The target was protein YciN.

Target sequence: MQTETLPIKRKQLLEKANKIIRKHDDFIQGMYADDVEQKGEVLVFKGEYFLDSYNLPTTKSTDVFNMFKHLAHILSKKYHLAD

Starting minibinder sequence: PPWVSFENDKGDPMRVEVDYDPDEVKDYIPSPYIAVIENAKGQRYTVPADIFRSDGKIYLWTPSGLVRIQ

All structures and outcomes described here were computed rather than measured, with each design judged at its predicted interface.

## Round 1: D12I and Y28N

Two binder residues were changed together. D12, in strand 2, had only grazed target N55, and the loop residue Y28 had lightly touched target E41 and V42. The pair ranked far higher than the start and became the baseline.

I12 packed against target N55, while N28 lay against target E41 and hydrogen-bonded to its backbone. Binder P63 also gained contact with target S61. Closer contact at both sites may have helped, but this round could not divide the credit.

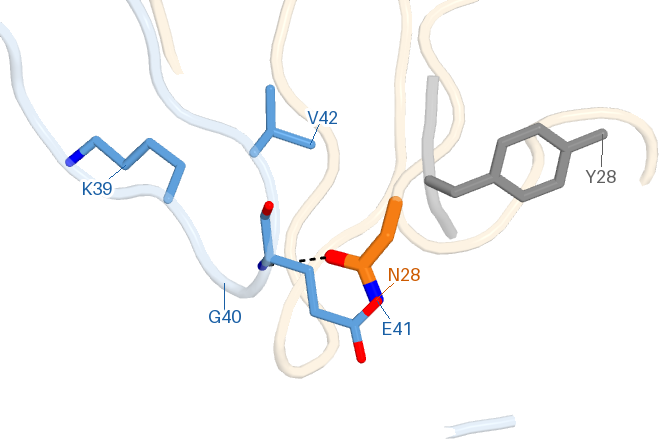
Y28N beside target K39 to V42, with the old side chain in gray, the new one in orange and target residues in blue. Throughout, dashed lines are the polar contacts of just the one model drawn; only those that persist from model to model count as bonds in the text.

## Round 2: N28V

Valine replaced binder N28, the hydrogen-bond partner of the target's E41 backbone. Predicted binding was greatly reduced, and N28 stayed. V28 scarcely reached E41, and binder P30 lost its contact with target V42. A valine side chain cannot form hydrogen bonds, and its branching may also have distorted the loop.

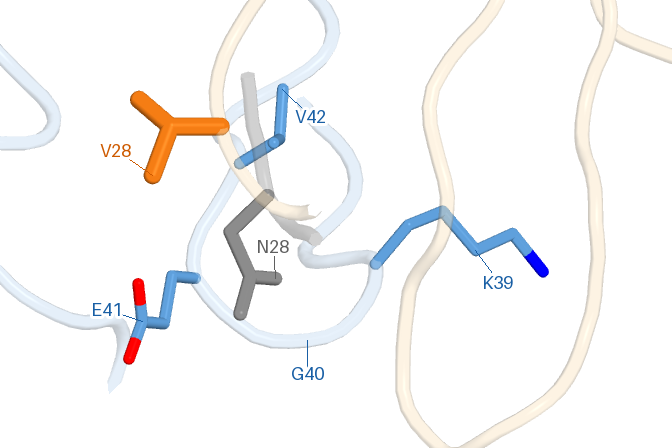
N28V beside target K39, G40, E41 and V42.

## Round 3: I12K and N28D

Charges were introduced at binder I12, which rested on target N55, and N28, which bonded to target E41. Predicted binding was essentially unchanged, and neither change was kept. K12 still packed against N55. D28 retained a backbone hydrogen bond and also touched target G40, which perhaps offset its closeness to the negative charge of E41.

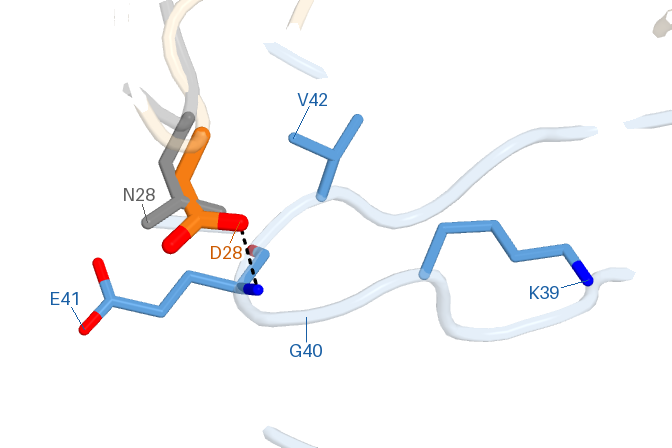
N28D, one of the paired changes, near target K39 to V42.

## Round 4: N39W

Binder N39, in strand 3, hydrogen-bonded to the backbone of target Y54 and packed against target L56. Its replacement by tryptophan ranked lower and was discarded. W39 kept the L56 contact without the bond, while binder P48 and P63 lost contact with target F65 and S61, respectively. Added bulk was apparently a poor substitute for a well-placed amide.

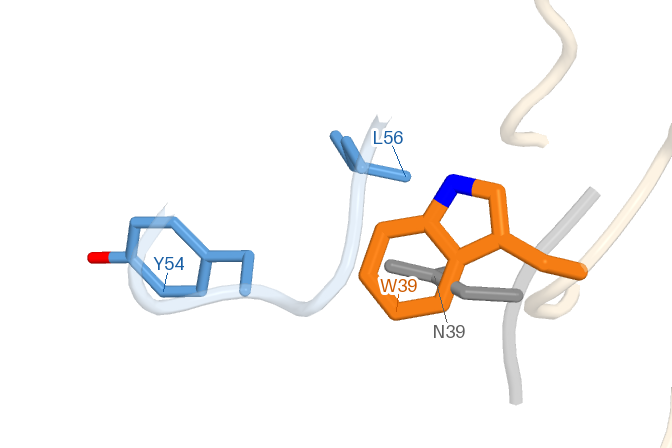
N39W with target Y54 and L56.

## Round 5: N28D

Aspartate was next tested alone in place of binder N28, beside target E41. The variant came out about level in the prediction, so the baseline stood. D28 again touched target G40 and E41 and bonded to the E41 backbone. Its resemblance to asparagine in size and shape seemed to matter more than the nearby like charge.

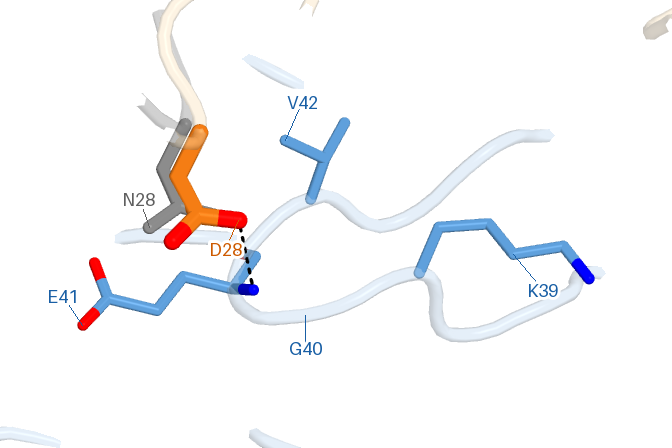
N28D alone, beside target K39 to V42.

## Round 6: Q43N

Binder Q43, which lay in strand 4 against target Y54, was shortened to asparagine. The ranking hardly moved, and Q43 remained. N43 made no consistent contact with the target, suggesting that the packing against Y54 had contributed little.

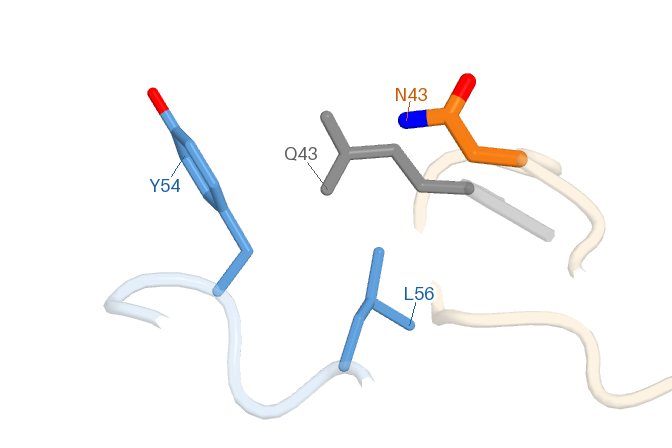
Q43N near target Y54 and L56.

## Round 7: I12N

Asparagine replaced binder I12, which packed against target N55. Predicted binding stayed about the same, and isoleucine was retained. N12 preserved the packing and added a hydrogen bond to N55. Such a bond may bring little net gain, because both amides must give up bonds to water to form it.

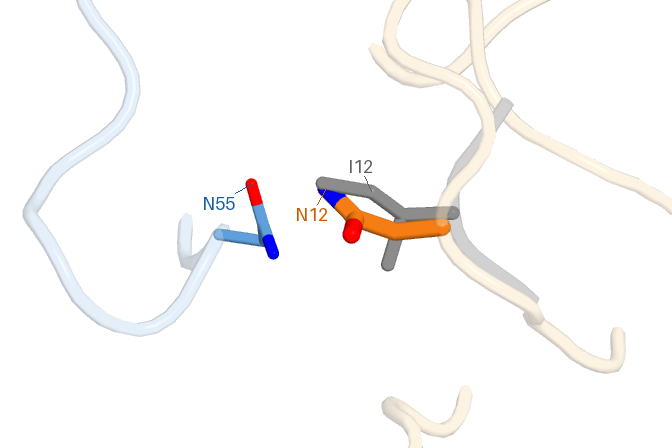
I12N next to target N55.

## Round 8: N28G

Glycine removed the side chain with which binder N28 had engaged target E41. This change was predicted to destabilize the complex and was dropped. G28 only brushed target E41 and V42, without the hydrogen bond. The missing bond and a more flexible loop were both plausible causes.

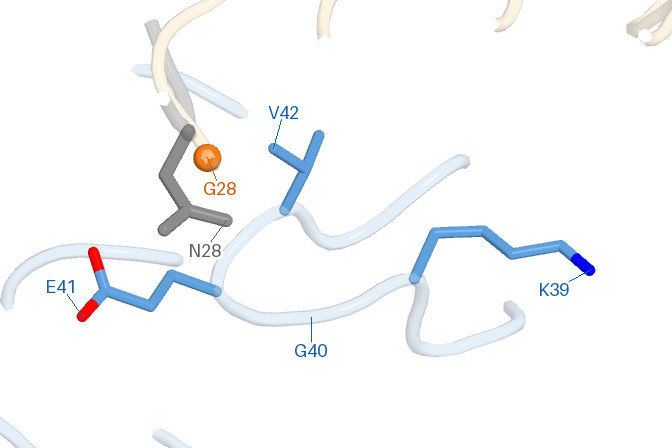
N28G opposite target K39 to V42.

## Round 9: N28Q and N39W

Binder N28 and N39, bonded respectively to the backbones of target E41 and Y54, were both enlarged. The variant came out far behind in the prediction, leaving the baseline in place.

Q28 kept the bond to E41 and touched target G40, whereas W39 packed against target Y54 and L56 without a hydrogen bond. Binder P48 and P63 lost the same contacts as in round 4, and binder S54 lost its bond to the target's K39 backbone. Since N39W alone had cost less, the longer glutamine probably added a penalty in this combination.

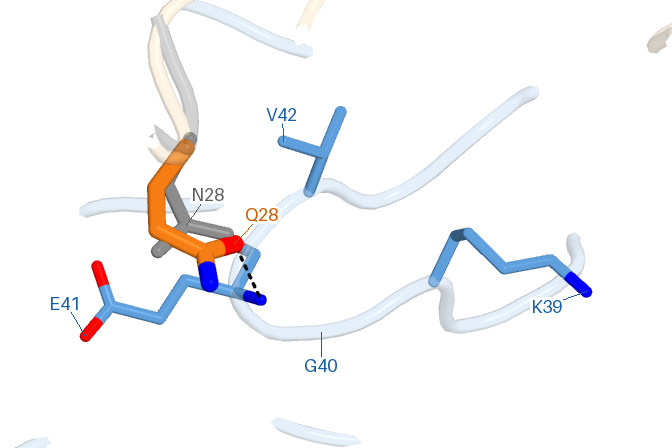
N28Q, one of the paired changes, with target K39 to V42.

## Round 10: S54W

Binder S54, in strand 4, hydrogen-bonded to the backbone of target K39 and G40. With tryptophan there, the design was far inferior by the score and was set aside. W54 lay against both residues but bonded to neither, and binder L66 lost contact with target V44. The large ring probably crowded this edge of the interface.

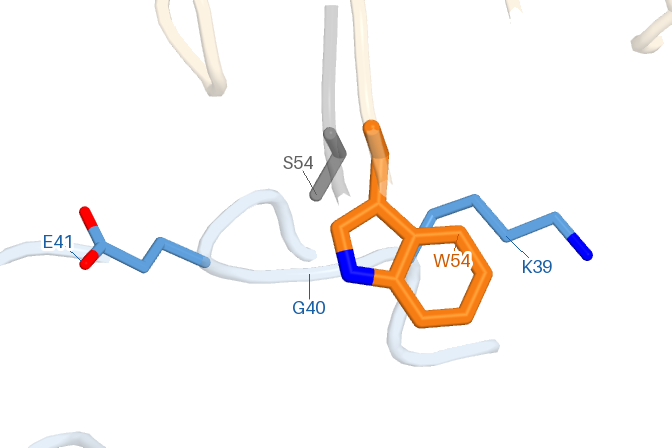
S54W beside target K39, G40 and E41.

## Round 11: S54A

The same serine was changed to alanine, removing the hydroxyl next to target K39 and G40. Predicted binding improved, and S54A entered the baseline. A54 packed against K39, and binder F52 gained contact with target V44. The serine's hydrogen bonds thus appeared dispensable, which pointed to bulk as the likelier problem with tryptophan.

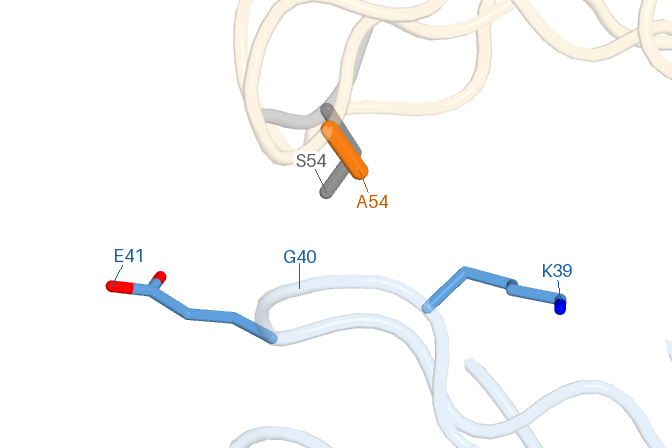
S54A beside target K39, G40 and E41.

## Round 12: P30M

Methionine replaced binder P30, a loop residue resting on target V42. The design ranked about equally, and proline stayed. M30 contacted H73 of the target instead, apparently exchanging one contact for another of similar value.

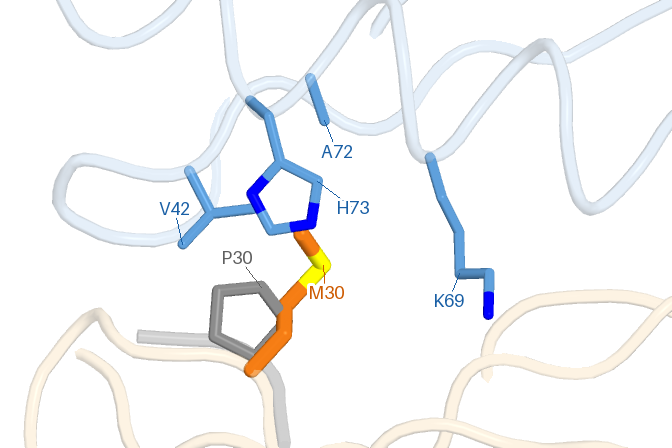
P30M among target V42, K69, A72 and H73.

## Round 13: Q43L

In the current baseline, binder Q43 only skimmed target Y54 and L56. Changing it to leucine left predicted binding essentially unchanged, so the change was not adopted. L43 did pack against Y54, but this contact again seemed to count for little.

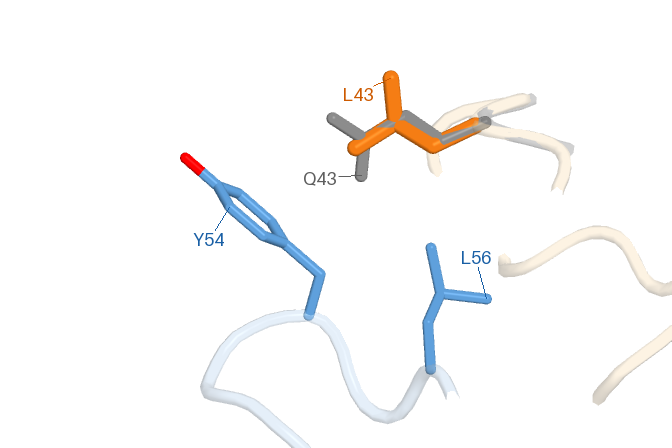
Q43L near target Y54 and L56.

## Round 14: Q43N

Asparagine was tried again at binder Q43, now with A54 present and only faint contact with target Y54 and L56. The variant was neither clearly superior nor inferior by the score, and the baseline held. N43 merely grazed L56, consistent with a peripheral position.

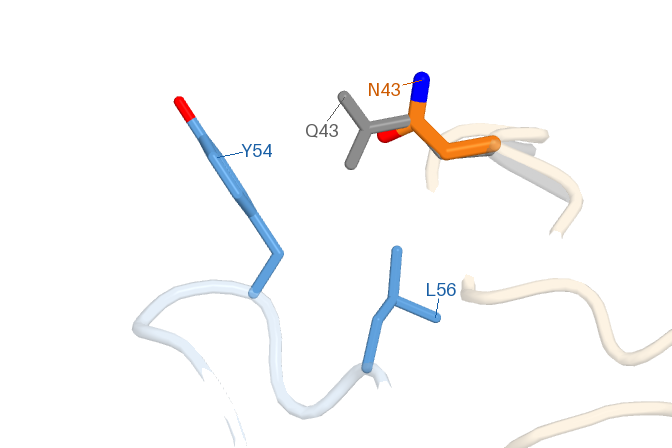
Q43N with target Y54 and L56.

## Round 15: A49D

Binder A49, in strand 4 and just within reach of target F65, became aspartate. Predicted binding was reduced, and alanine was kept. D49 touched F65 just as lightly, so its own contacts did not explain the result. However, binder P48, F52 and P63 lost contact with target F65, V44 and S61, respectively. A charge near this nonpolar patch may have shifted the surrounding packing.

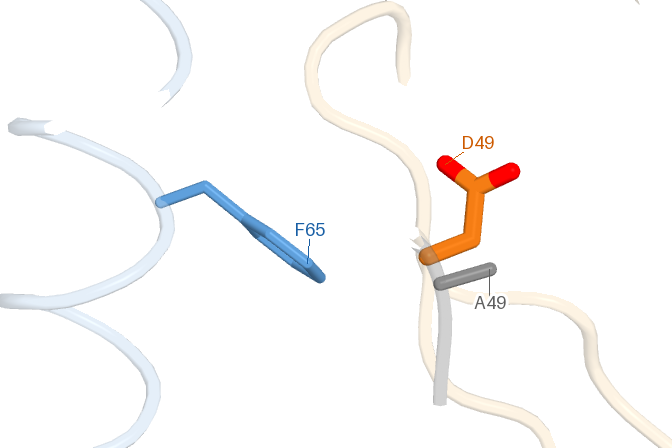
A49D near target F65.

## Round 16: Y45L

Leucine replaced binder Y45, which lay in strand 4 against target L56 and P57. The variant came out ahead in the prediction and became the baseline.

L45 retained only the P57 contact. Binder I37 also reached P57, while target Y49 gained packing from binder D9 and a hydrogen bond from binder W61. Binder F52 and P63 lost contact with target V44 and Y49, respectively. The smaller side chain may have let its neighbors settle more favorably against the target.

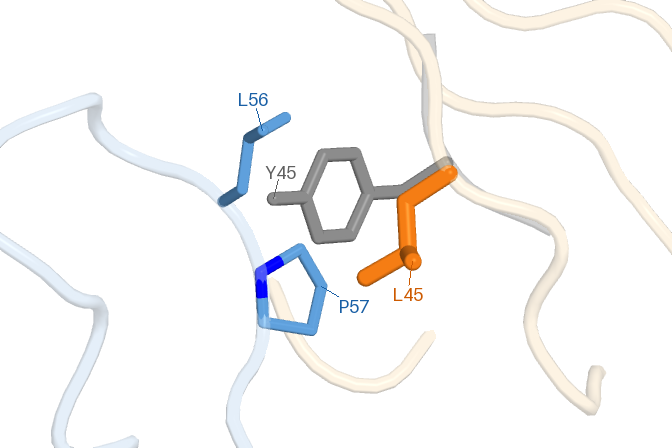
Y45L beside target L56 and P57.

## Round 17: N8L

Binder N8, in strand 1, packed against target L51. Changing it to leucine was predicted to stabilize the complex, and the change was carried forward. L8 contacted both L51 and N55 of the target. Binder P63 gained contact with target T62, while binder D9 left target Y49. A nonpolar side chain probably suited L51 better than the polar amide had.

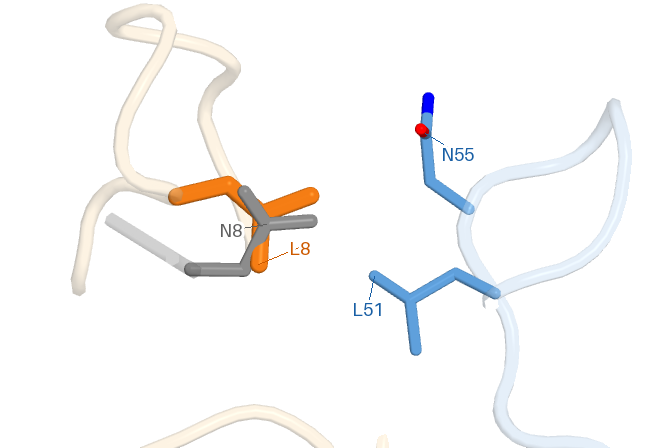
N8L with target L51 and N55.

## Round 18: F52N

Asparagine replaced binder F52, whose ring extended from strand 4 onto target K39 and V42. The variant ranked far lower and was rejected. The prediction could not place this binder reliably, so its new contacts were unknown. The ring had probably provided important nonpolar packing that a small amide could not supply.

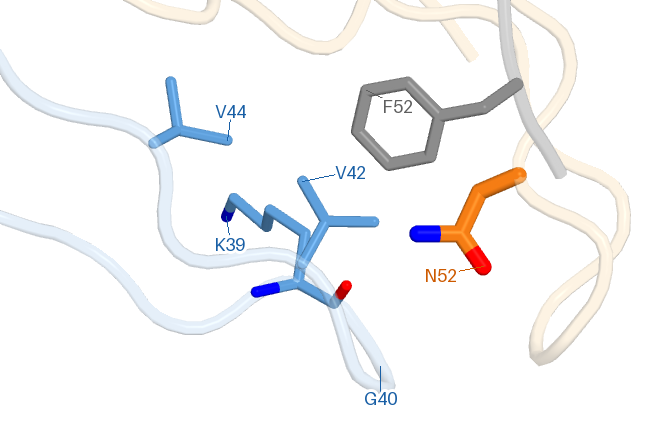
F52N overlaid on the baseline's pose, with target K39, G40, V42 and V44.

## Round 19: Q43N and R68K

Binder Q43, again resting on target Y54, was changed along with R68, a strand 6 residue without lasting target contact. Predicted binding was about the same, and neither change was retained. N43 lightly touched target Y54 and L56, K68 found no steady partner, and binder N39 lost its packing against L56. Both positions appeared to tolerate these conservative changes.

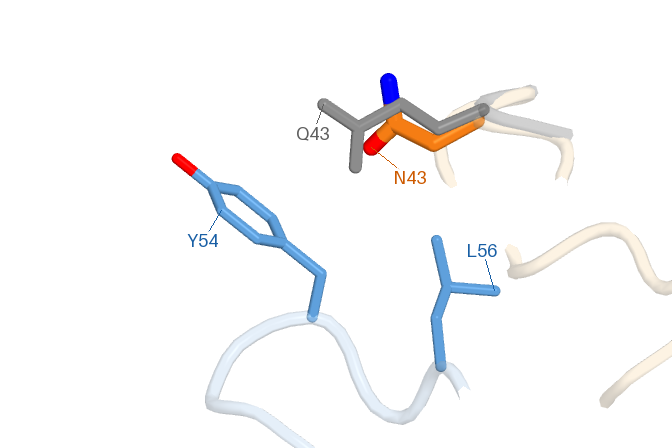
Q43N, one of the paired changes, near target Y54 and L56.

## The resulting design

The best design carried N8L, D12I, Y28N, Y45L and S54A. It ranked far above the start, and its interface was predicted with confidence.

Final sequence: PPWVSFELDKGIPMRVEVDYDPDEVKDNIPSPYIAVIENAKGQRLTVPADIFRADGKIYLWTPSGLVRIQ

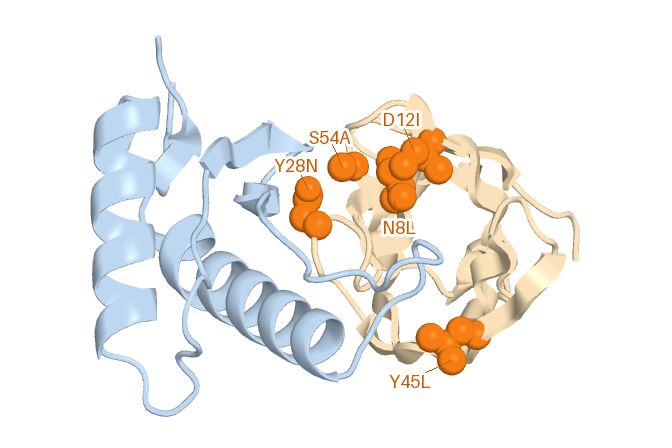
The final complex, with the target in pale blue, the binder in pale orange and side chains that differ from the start as orange spheres.

The predictions favored a largely nonpolar center. Binder W61 lay against target V44, F65, F68, K69 and A72, with binder P48 and P63 also on F65 and binder D50 forming a salt bridge to K69. These positions were never varied, so their importance was inferred from contacts alone. Direct comparisons favored phenylalanine at binder position 52, against target K39 and V42, and leucines at positions 8 and 45, against target L51 and P57, respectively.

Where the target offered backbone hydrogen bonds at E41 and Y54, the predictions favored short polar partners: asparagine or aspartate at binder position 28 and asparagine at 39. Binder position 54 did best with a small alanine, whereas 12, 30 and 43 tolerated alternatives. The choices to avoid, by the same predictions, were tryptophan at binder position 39 or 54, valine, glycine and probably glutamine at 28, aspartate at 49, and a small polar replacement for F52.